# Substitutions in a minibinder against a bacterial DinB-like domain-containing protein

Target, a bacterial DinB-like domain-containing protein: MRRIRFPRSSCPSDVSPPRRRRDRLSARTPRSLLLDLLDQAFDRRAWHGTGLWGSVRGLTHRDALWRPGRRRHNIWDVVLHTAYWKYIVRRRLTRDPALAFPRPGSNWPALPAKPDAAAWRRDVALLKEQHRLLRAAIARFPAARLNAKGWRSSWSNVAHVYGIASHDLYHAGQIQLIKALRRRVTRP

Starting minibinder: MFTPEQLEKFNQFQKLLSQGKNGEARKFYKQADEEERKSFRKAFKKFQGWSDEYIDVIISEIQ

Predicted starting complex, target first:
Amino acid sequence: MRRIRFPRSSCPSDVSPPRRRRDRLSARTPRSLLLDLLDQAFDRRAWHGTGLWGSVRGLTHRDALWRPGRRRHNIWDVVLHTAYWKYIVRRRLTRDPALAFPRPGSNWPALPAKPDAAAWRRDVALLKEQHRLLRAAIARFPAARLNAKGWRSSWSNVAHVYGIASHDLYHAGQIQLIKALRRRVTRP
Amino acid sequence: MFTPEQLEKFNQFQKLLSQGKNGEARKFYKQADEEERKSFRKAFKKFQGWSDEYIDVIISEIQ
Repeated sequence: MRRIRFPRSSCPSDVSPPRRRRDRLSARTPRSLLLDLLDQAFDRRAWHGTGLWGSVRGLTHRDALWRPGRRRHNIWDVVLHTAYWKYIVRRRLTRDPALAFPRPGSNWPALPAKPDAAAWRRDVALLKEQHRLLRAAIARFPAARLNAKGWRSSWSNVAHVYGIASHDLYHAGQIQLIKALRRRVTRP
Repeated sequence: MFTPEQLEKFNQFQKLLSQGKNGEARKFYKQADEEERKSFRKAFKKFQGWSDEYIDVIISEIQ
């Protein structure tokens, strides 16, 4: 049996601790790395390919309404679900009980009663706005509190932050699969 | 900066949106005067952090 051996880790000795650079956008802090991950998962060009926004942009309401099976979520369900959890994570990070989600339901908010093109544009705008708000909350979050327990949660604040970025990638993959399944059904 | 009446009307409007009652939200908004509509925008920005761009989307869809 052959073992695969990795080189032992070596850390370059030329890496200096950052001198106090409070305005450094390129500073390698936990928060800057988390924001980088969040951005790549949503709408920044990334090594891994399509993020959540890339999977949704340009879709019509008809694309979003198509279901891959009788009891399966469609793209519209996923858009509302991801917007909802961005709202929840933001609410937990800010500890602000006055925040409200502008759609009925929780976890999997209900589709609008009239799921037309205008309703779809509104819910796409909702996703973008909830992401913008979440990103701003993460950018302002005190680094000293990242390892602390999240408000009304058994998870740490940092786990919410990298977790919500991973959540975007999870659902981007789901959306891309739904799009592929639809193409097989609607085109030979 | 908000009067109690302004907060009450804002909370009613926000509740209608959160419940998905868009027809009732439209009627409520259309009955509001210019000062009340400005108050709603200020309140969404203050309490929800909403951008003017997103508020415009919401308002255009209920008018």

All structures and effects on binding described here were computed by a predictive model, not measured in the laboratory.

## Helix 4 and the target's helical face

The first design, Y54F+E61A, altered binder helix 4, where Tyr54 lay against target Ala125, Leu126 and Glu129, and Glu61 formed a salt bridge with target Arg122. The pair was predicted to strengthen binding and became the running best. Phe54 kept the same partners, while Ala61 still touched Arg122 without the salt bridge. A ring lacking the hydroxyl may suit this partly nonpolar patch, although neither substitution was tested alone.

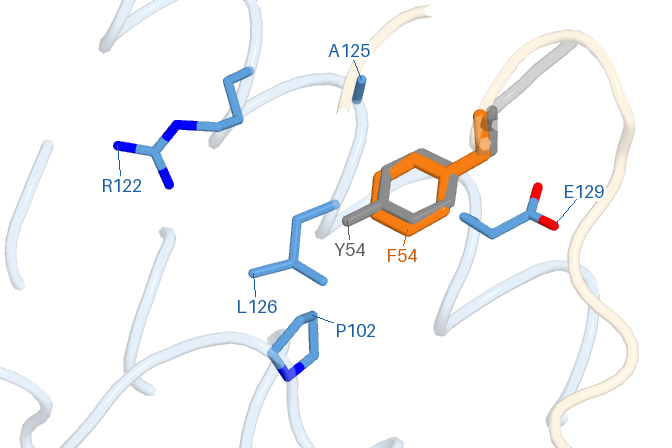
Y54F near target Ala125, Leu126 and Glu129, with the old side chain gray, the new one orange and target residues blue. Here and below, any dashes link polar atoms that lie close in one sampled model; the description keeps to bonds found in a majority of the models.

## Contacts with the target loop and Glu129

S18E+Q19S changed helix 1, where binder Ser18 hydrogen-bonded to the backbone of target Phe101 and Gln19 grazed target Pro104. The computed call was worse. Glu18 met target Ala100 without the hydrogen bond, Ser19 stayed peripheral, and binder Gln48 lost its bond to target Arg90. Glutamate probably could not replace a short hydrogen-bond donor.

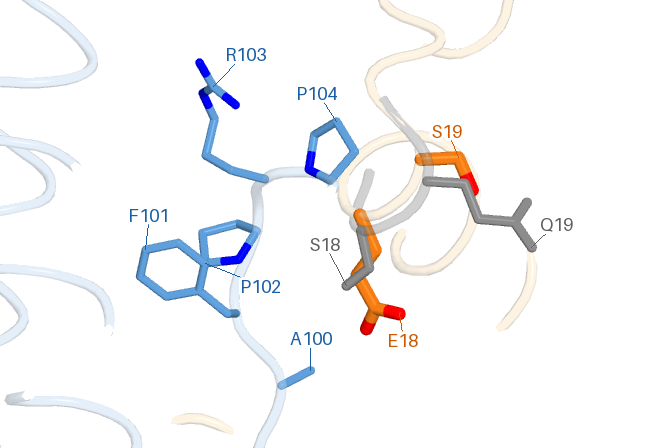
S18E+Q19S beside target residues Ala100 to Pro104.

Q48I+F54A replaced binder Phe54 on the helical patch and Gln48 in helix 3, whose backbone bonded to target Arg90 and whose side chain bonded to the Ala98 and Ala100 backbones and touched Leu99. Relative to the running best, this made a far poorer predicted binder, which could not be placed reliably. Losing both the amide and the ring plausibly removed separate anchors.

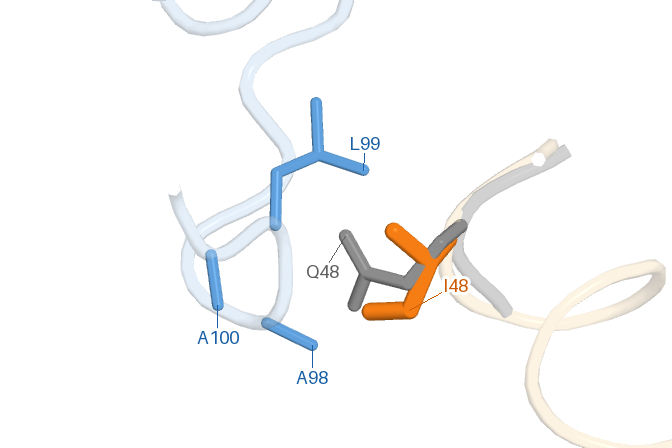
Q48I, overlaid on the earlier pose, with target Ala98, Leu99 and Ala100.

S18I+S51T exchanged binder Ser18, bonded to target Phe101, and the loop residue Ser51, bonded to target Glu129 through both backbone and side chain. Binding was predicted to weaken. Ile18 touched target Ala100 without a hydrogen bond, and Thr51 contacted target Arg132 but held Glu129 only through its backbone. The Gln14–Ala100 and Gln48–Arg90 binder–target contacts also disappeared. Nonpolar contact apparently did not repay the lost bonds.

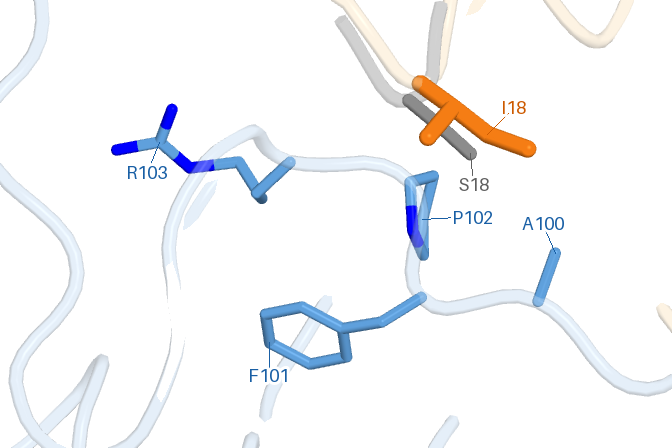
S18I beside target residues Ala100 to Arg103.

Q19S+F54E altered binder Gln19, at the edge of target Pro104, and Phe54, against target Ala125, Leu126 and Glu129. The predicted call was far worse, and no dependable binding mode emerged. A carboxylate at position 54 would face nonpolar surface and the like charge of Glu129, making it the likelier cause.

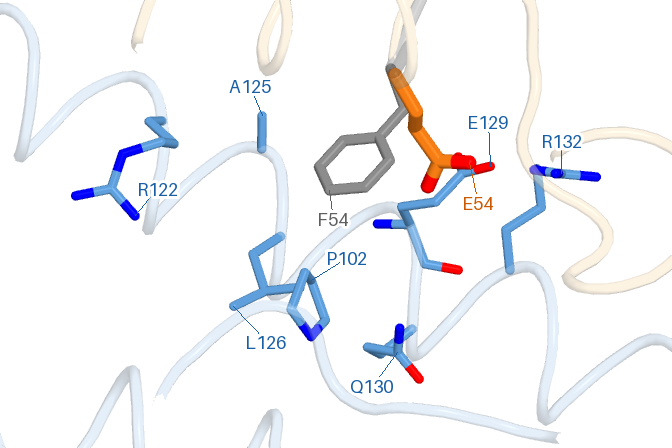
F54E, overlaid on the earlier pose, near target Ala125, Leu126 and Glu129.

L17A+S51T shortened binder Leu17, which brushed target Pro102 and Arg103 from helix 1, and replaced the Glu129 partner Ser51. Against the running best, the result was a much poorer modelled binder with an uncertain position. The earlier Thr51 design had still docked, so Leu17 may matter more than its light contact suggested, perhaps by supporting the binder's fold.

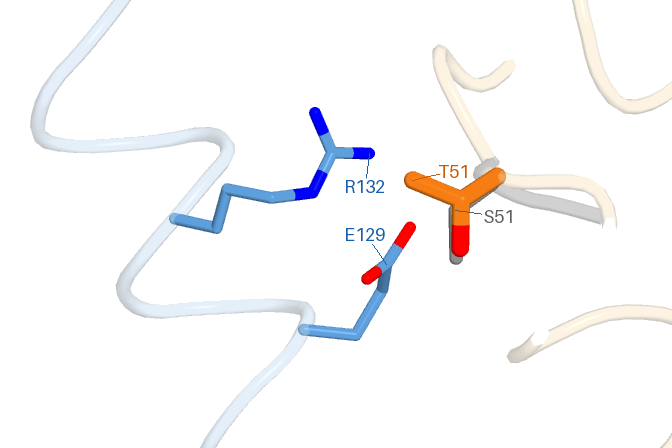
S51T, overlaid on the earlier pose, with target Glu129 and Arg132.

L17Q+S18A+G49A changed binder Leu17 near target Pro102, Ser18 at target Phe101, and the loop residue Gly49, whose backbone bonded to target Arg132. The combination was predicted to weaken binding greatly, leaving no trustworthy complex. Added polarity at 17, a missing hydroxyl at 18 or a less flexible turn at 49 could each have contributed.

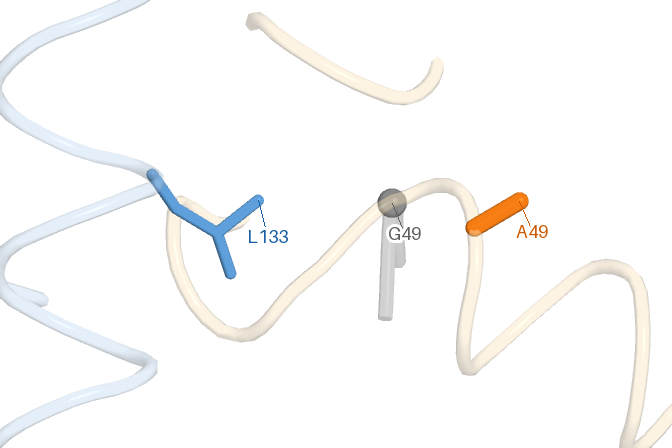
G49A, overlaid on the earlier pose, with target Leu133.

## The aromatic positions and their neighbours

W50L+F54Q replaced the binder's loop residue Trp50, which rested on target Pro102, and Phe54 on the helical patch. The computed call was far worse, with no reliable placement. Smaller, nonaromatic side chains probably left too little surface to engage the target's loop and helix together.

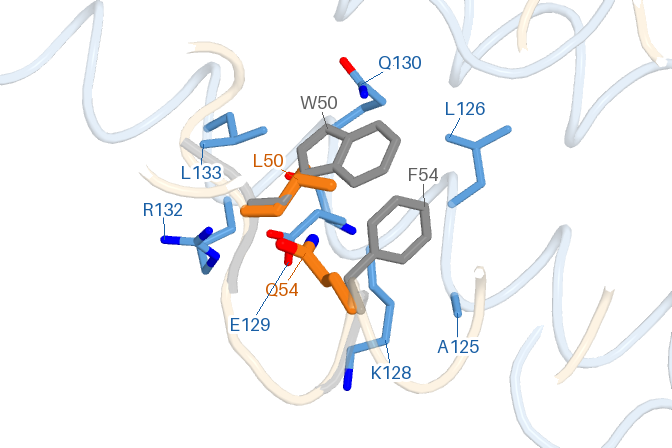
W50L+F54Q, overlaid on the earlier pose, near target Leu126, Glu129 and Leu133.

F47Y+W50V altered binder Phe47, which skimmed target Asp96 and Leu99 from helix 3, and Trp50 at target Pro102. Relative to the running best, it gave a far poorer predicted binder whose docking was unresolved. Valine, like leucine, may be too small at position 50, though the added hydroxyl at 47 could share responsibility.

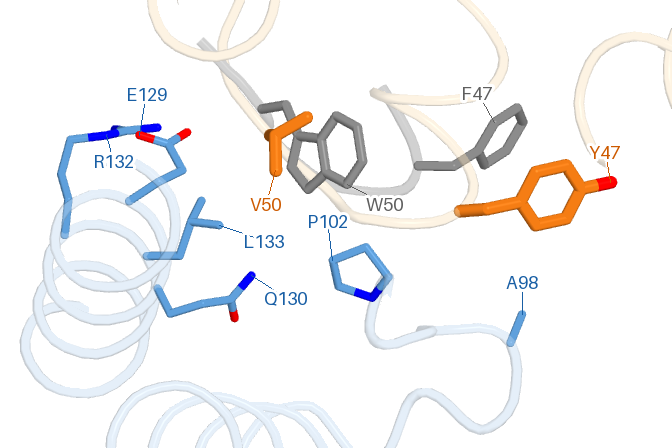
F47Y+W50V near target Ala98, Pro102 and Leu133.

Q19S+S51T combined changes to binder Gln19, near target Pro104, and Ser51, bonded to target Glu129. It was predicted to weaken binding. Ser19 remained marginal, Thr51 again kept only the backbone bond, and binder Gln48 lost its bond to target Arg90. Threonine's methyl group may turn its hydroxyl away from Glu129.

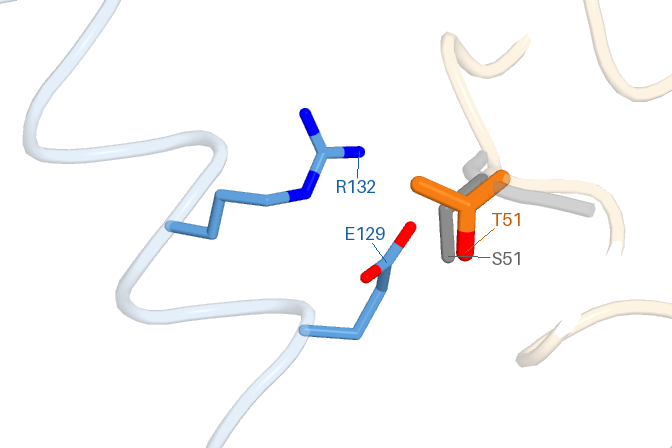
S51T with target Glu129 and Arg132.

S18F+V57F enlarged binder Ser18, bonded to target Phe101, and Val57, which met target Arg122 and Ala125 from helix 4. The predicted call was far worse. Phe18 spread over target Ala100, Phe101 and Pro102 without the hydrogen bond, Phe57 kept valine's partners, and binder Gln14 left Ala100. Added bulk seemed a poor exchange for the polar contact.

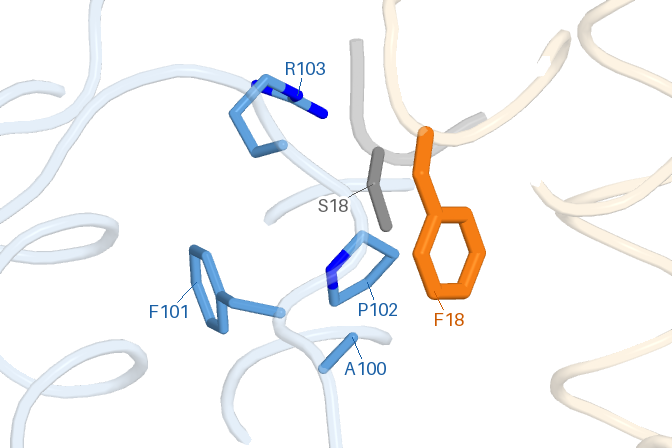
S18F beside target residues Ala100 to Arg103.

S18N+F54M replaced the binder's hydroxyl at target Phe101 and its ring at target Ala125, Leu126 and Glu129. Compared with the running best, this was a much poorer computed binder, lacking a credible pose. Methionine is nonpolar but flexible, so position 54 may need a rigid ring, although Asn18 confounded the comparison.

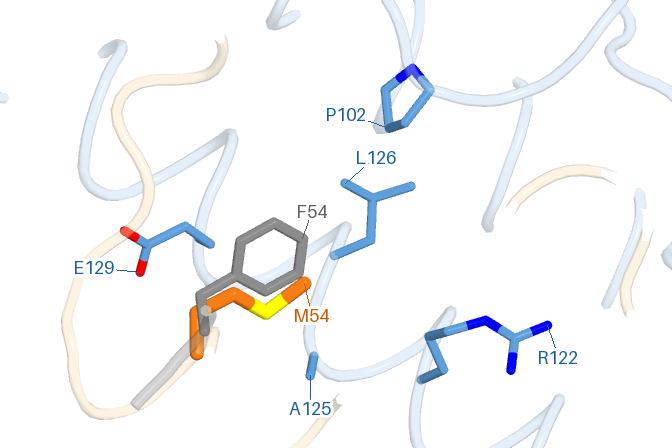
F54M near target Ala125, Leu126 and Glu129.

F13L+W50Y+A61E changed binder Phe13 in helix 1, which had no stable target contact, Trp50 at target Pro102, and Ala61 at target Arg122. It was predicted to strengthen binding and became the running best. Leu13 stayed off the interface, Tyr50 lay against target Leu133, and Glu61 touched Arg122 while forming a salt bridge with target Arg103. Binder Leu17 and Ile58 settled onto Pro102, while Gln14 left target Ala100. The smaller ring may have let the helices close around the proline, but the individual contributions were not separated.

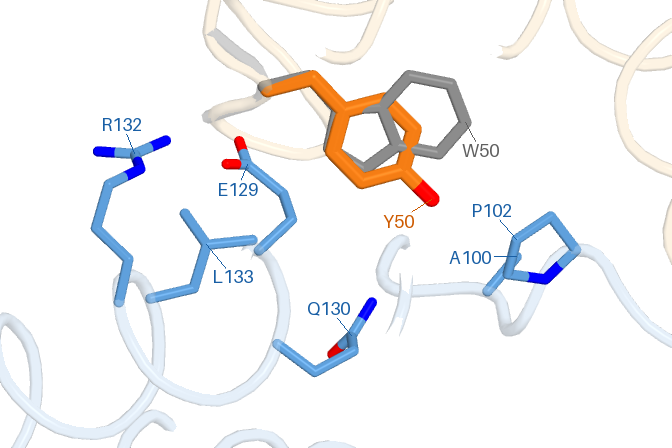
W50Y near target Pro102, Glu129 and Leu133.

## The surroundings of target Pro102

S18Y+Y50W+S51W enlarged binder Ser18, Tyr50 and Ser51, the respective partners of target Phe101, Leu133 and Glu129. The computed call was far worse, and the binder's location was uncertain. Trp50 had been accommodated earlier, so bulky rings at the serine sites were the more probable cause.

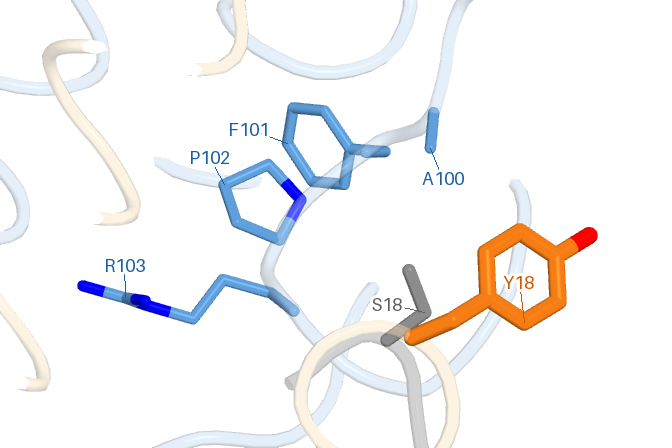
S18Y, overlaid on the earlier pose, beside target residues Ala100 to Arg103.

S18N+S60N+E61V altered binder Ser18 at target Phe101, Ser60 at the fringe of target Arg122 in helix 4, and Glu61, paired with target Arg103. Relative to the running best, it made a far poorer predicted binder. Asn18 only skimmed the target loop, Asn60 had no lasting contact, and Val61 touched Arg122 without a salt bridge. Binder Leu17 and Ile58 also left target Pro102. Since Ala61 had been tolerated, the lost charge was probably not the whole explanation.

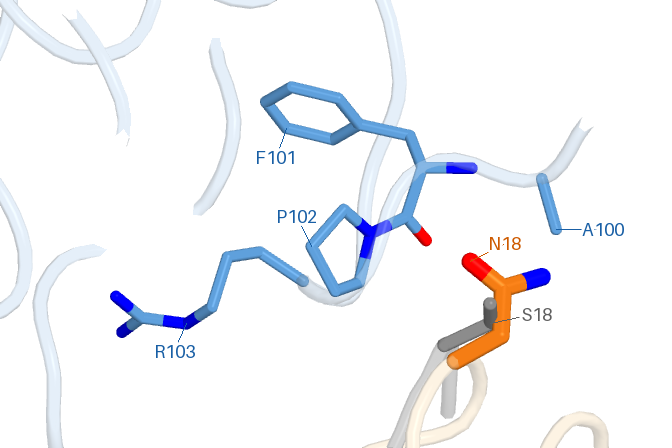
S18N beside target residues Ala100 to Arg103.

L17V+V57I+S60V changed binder Leu17 on target Pro102, Val57 on target Arg122 and Ala125, and Ser60 near Arg122. Binding was predicted to weaken. Val17 kept Pro102, Ile57 lost Ala125, and Val60 remained peripheral, while binder Gln14 gained target Ala100 and Phe54 gained Pro102. These mixed changes did not clearly explain the decline.

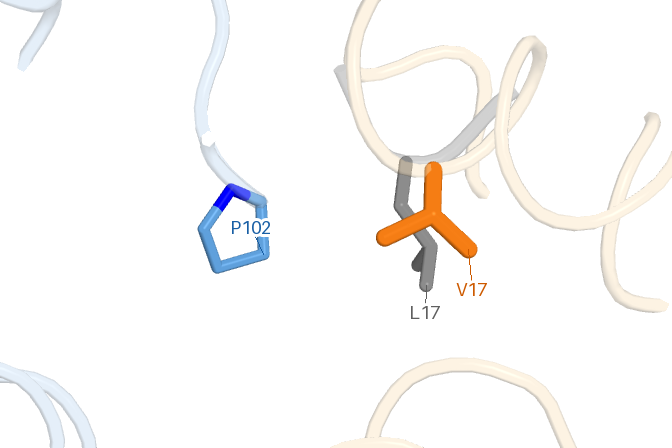
L17V with target Pro102.

L17E+S51Q replaced binder Leu17, against target Pro102, and Ser51, bonded to target Glu129. The predicted call was far worse, with no convincing docked arrangement. A charge is probably unwelcome against proline, and glutamine may be too long to reproduce serine's bond.

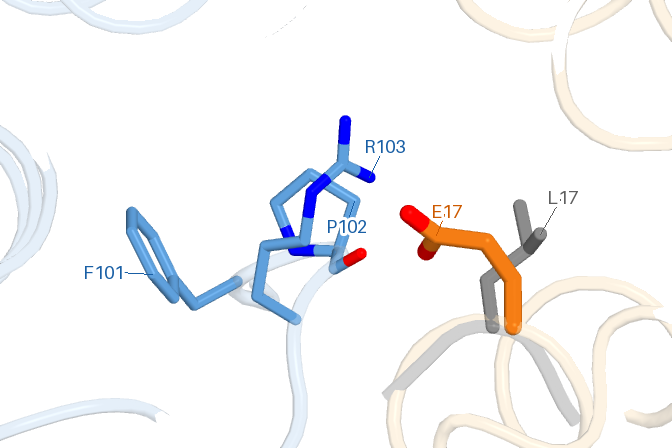
L17E, overlaid on the earlier pose, with target Phe101, Pro102 and Arg103.

V57T+I58V modified helix 4, where binder Val57 met target Arg122 and Ala125, and Ile58 met target Pro102. The result was a roughly equivalent predicted binder, and the running best was retained. Thr57 only brushed its partners, Val58 had no persistent contact, and the Leu17–Pro102 and Glu61–Arg103 binder–target contacts vanished. These losses did not account for the unchanged outcome, but suggested some tolerance in this region.

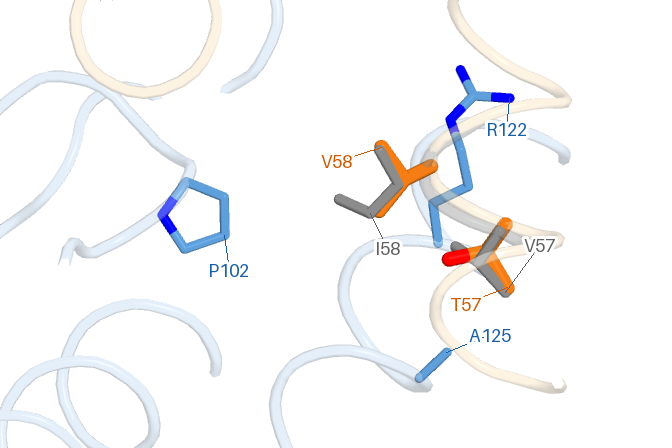
V57T+I58V with target Pro102, Arg122 and Ala125.

## The complete interface

The best design overall carried F13L+W50Y+Y54F, with position 61 returned to its original glutamate. It was predicted to bind far better than the starting minibinder, and its interface was modelled with confidence.

Final minibinder: MFTPEQLEKFNQLQKLLSQGKNGEARKFYKQADEEERKSFRKAFKKFQGYSDEFIDVIISEIQ

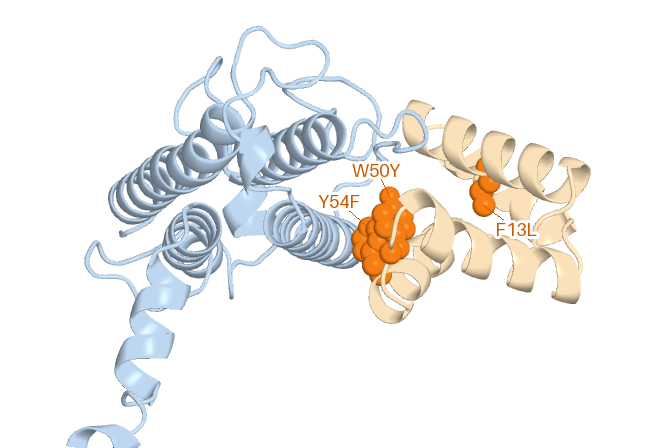
The final complex, with the target pale blue, the binder pale orange and side chains that differ from the start as orange spheres.

The predictions favored a binder that joined the target's loop to its adjacent helix through aromatic packing and short polar contacts. Because substitutions were always combined, the preference at each position remains an inference. Binder position 54 favored a ring against target Ala125, Leu126 and Glu129, and position 50 favored another, with Tyr50 on target Leu133 in the best design. The favored polar contacts ran from binder Ser18 to the target Phe101 backbone, Ser51 to Glu129, Gln48 to Arg90 and the Ala98 and Ala100 backbones, and the Gly49 backbone to Arg132.

Leucine was preferred at binder position 17, beside target Pro102. Binder Val57, Ile58 and Glu61 completed the interface but appeared less demanding, and the salt bridge to target Arg103 seemed dispensable. The predictions disfavored designs with nonaromatic residues at binder positions 50 or 54, a shortened or polar residue at 17, or any tested replacement of Ser18 or Ser51, even threonine at 51.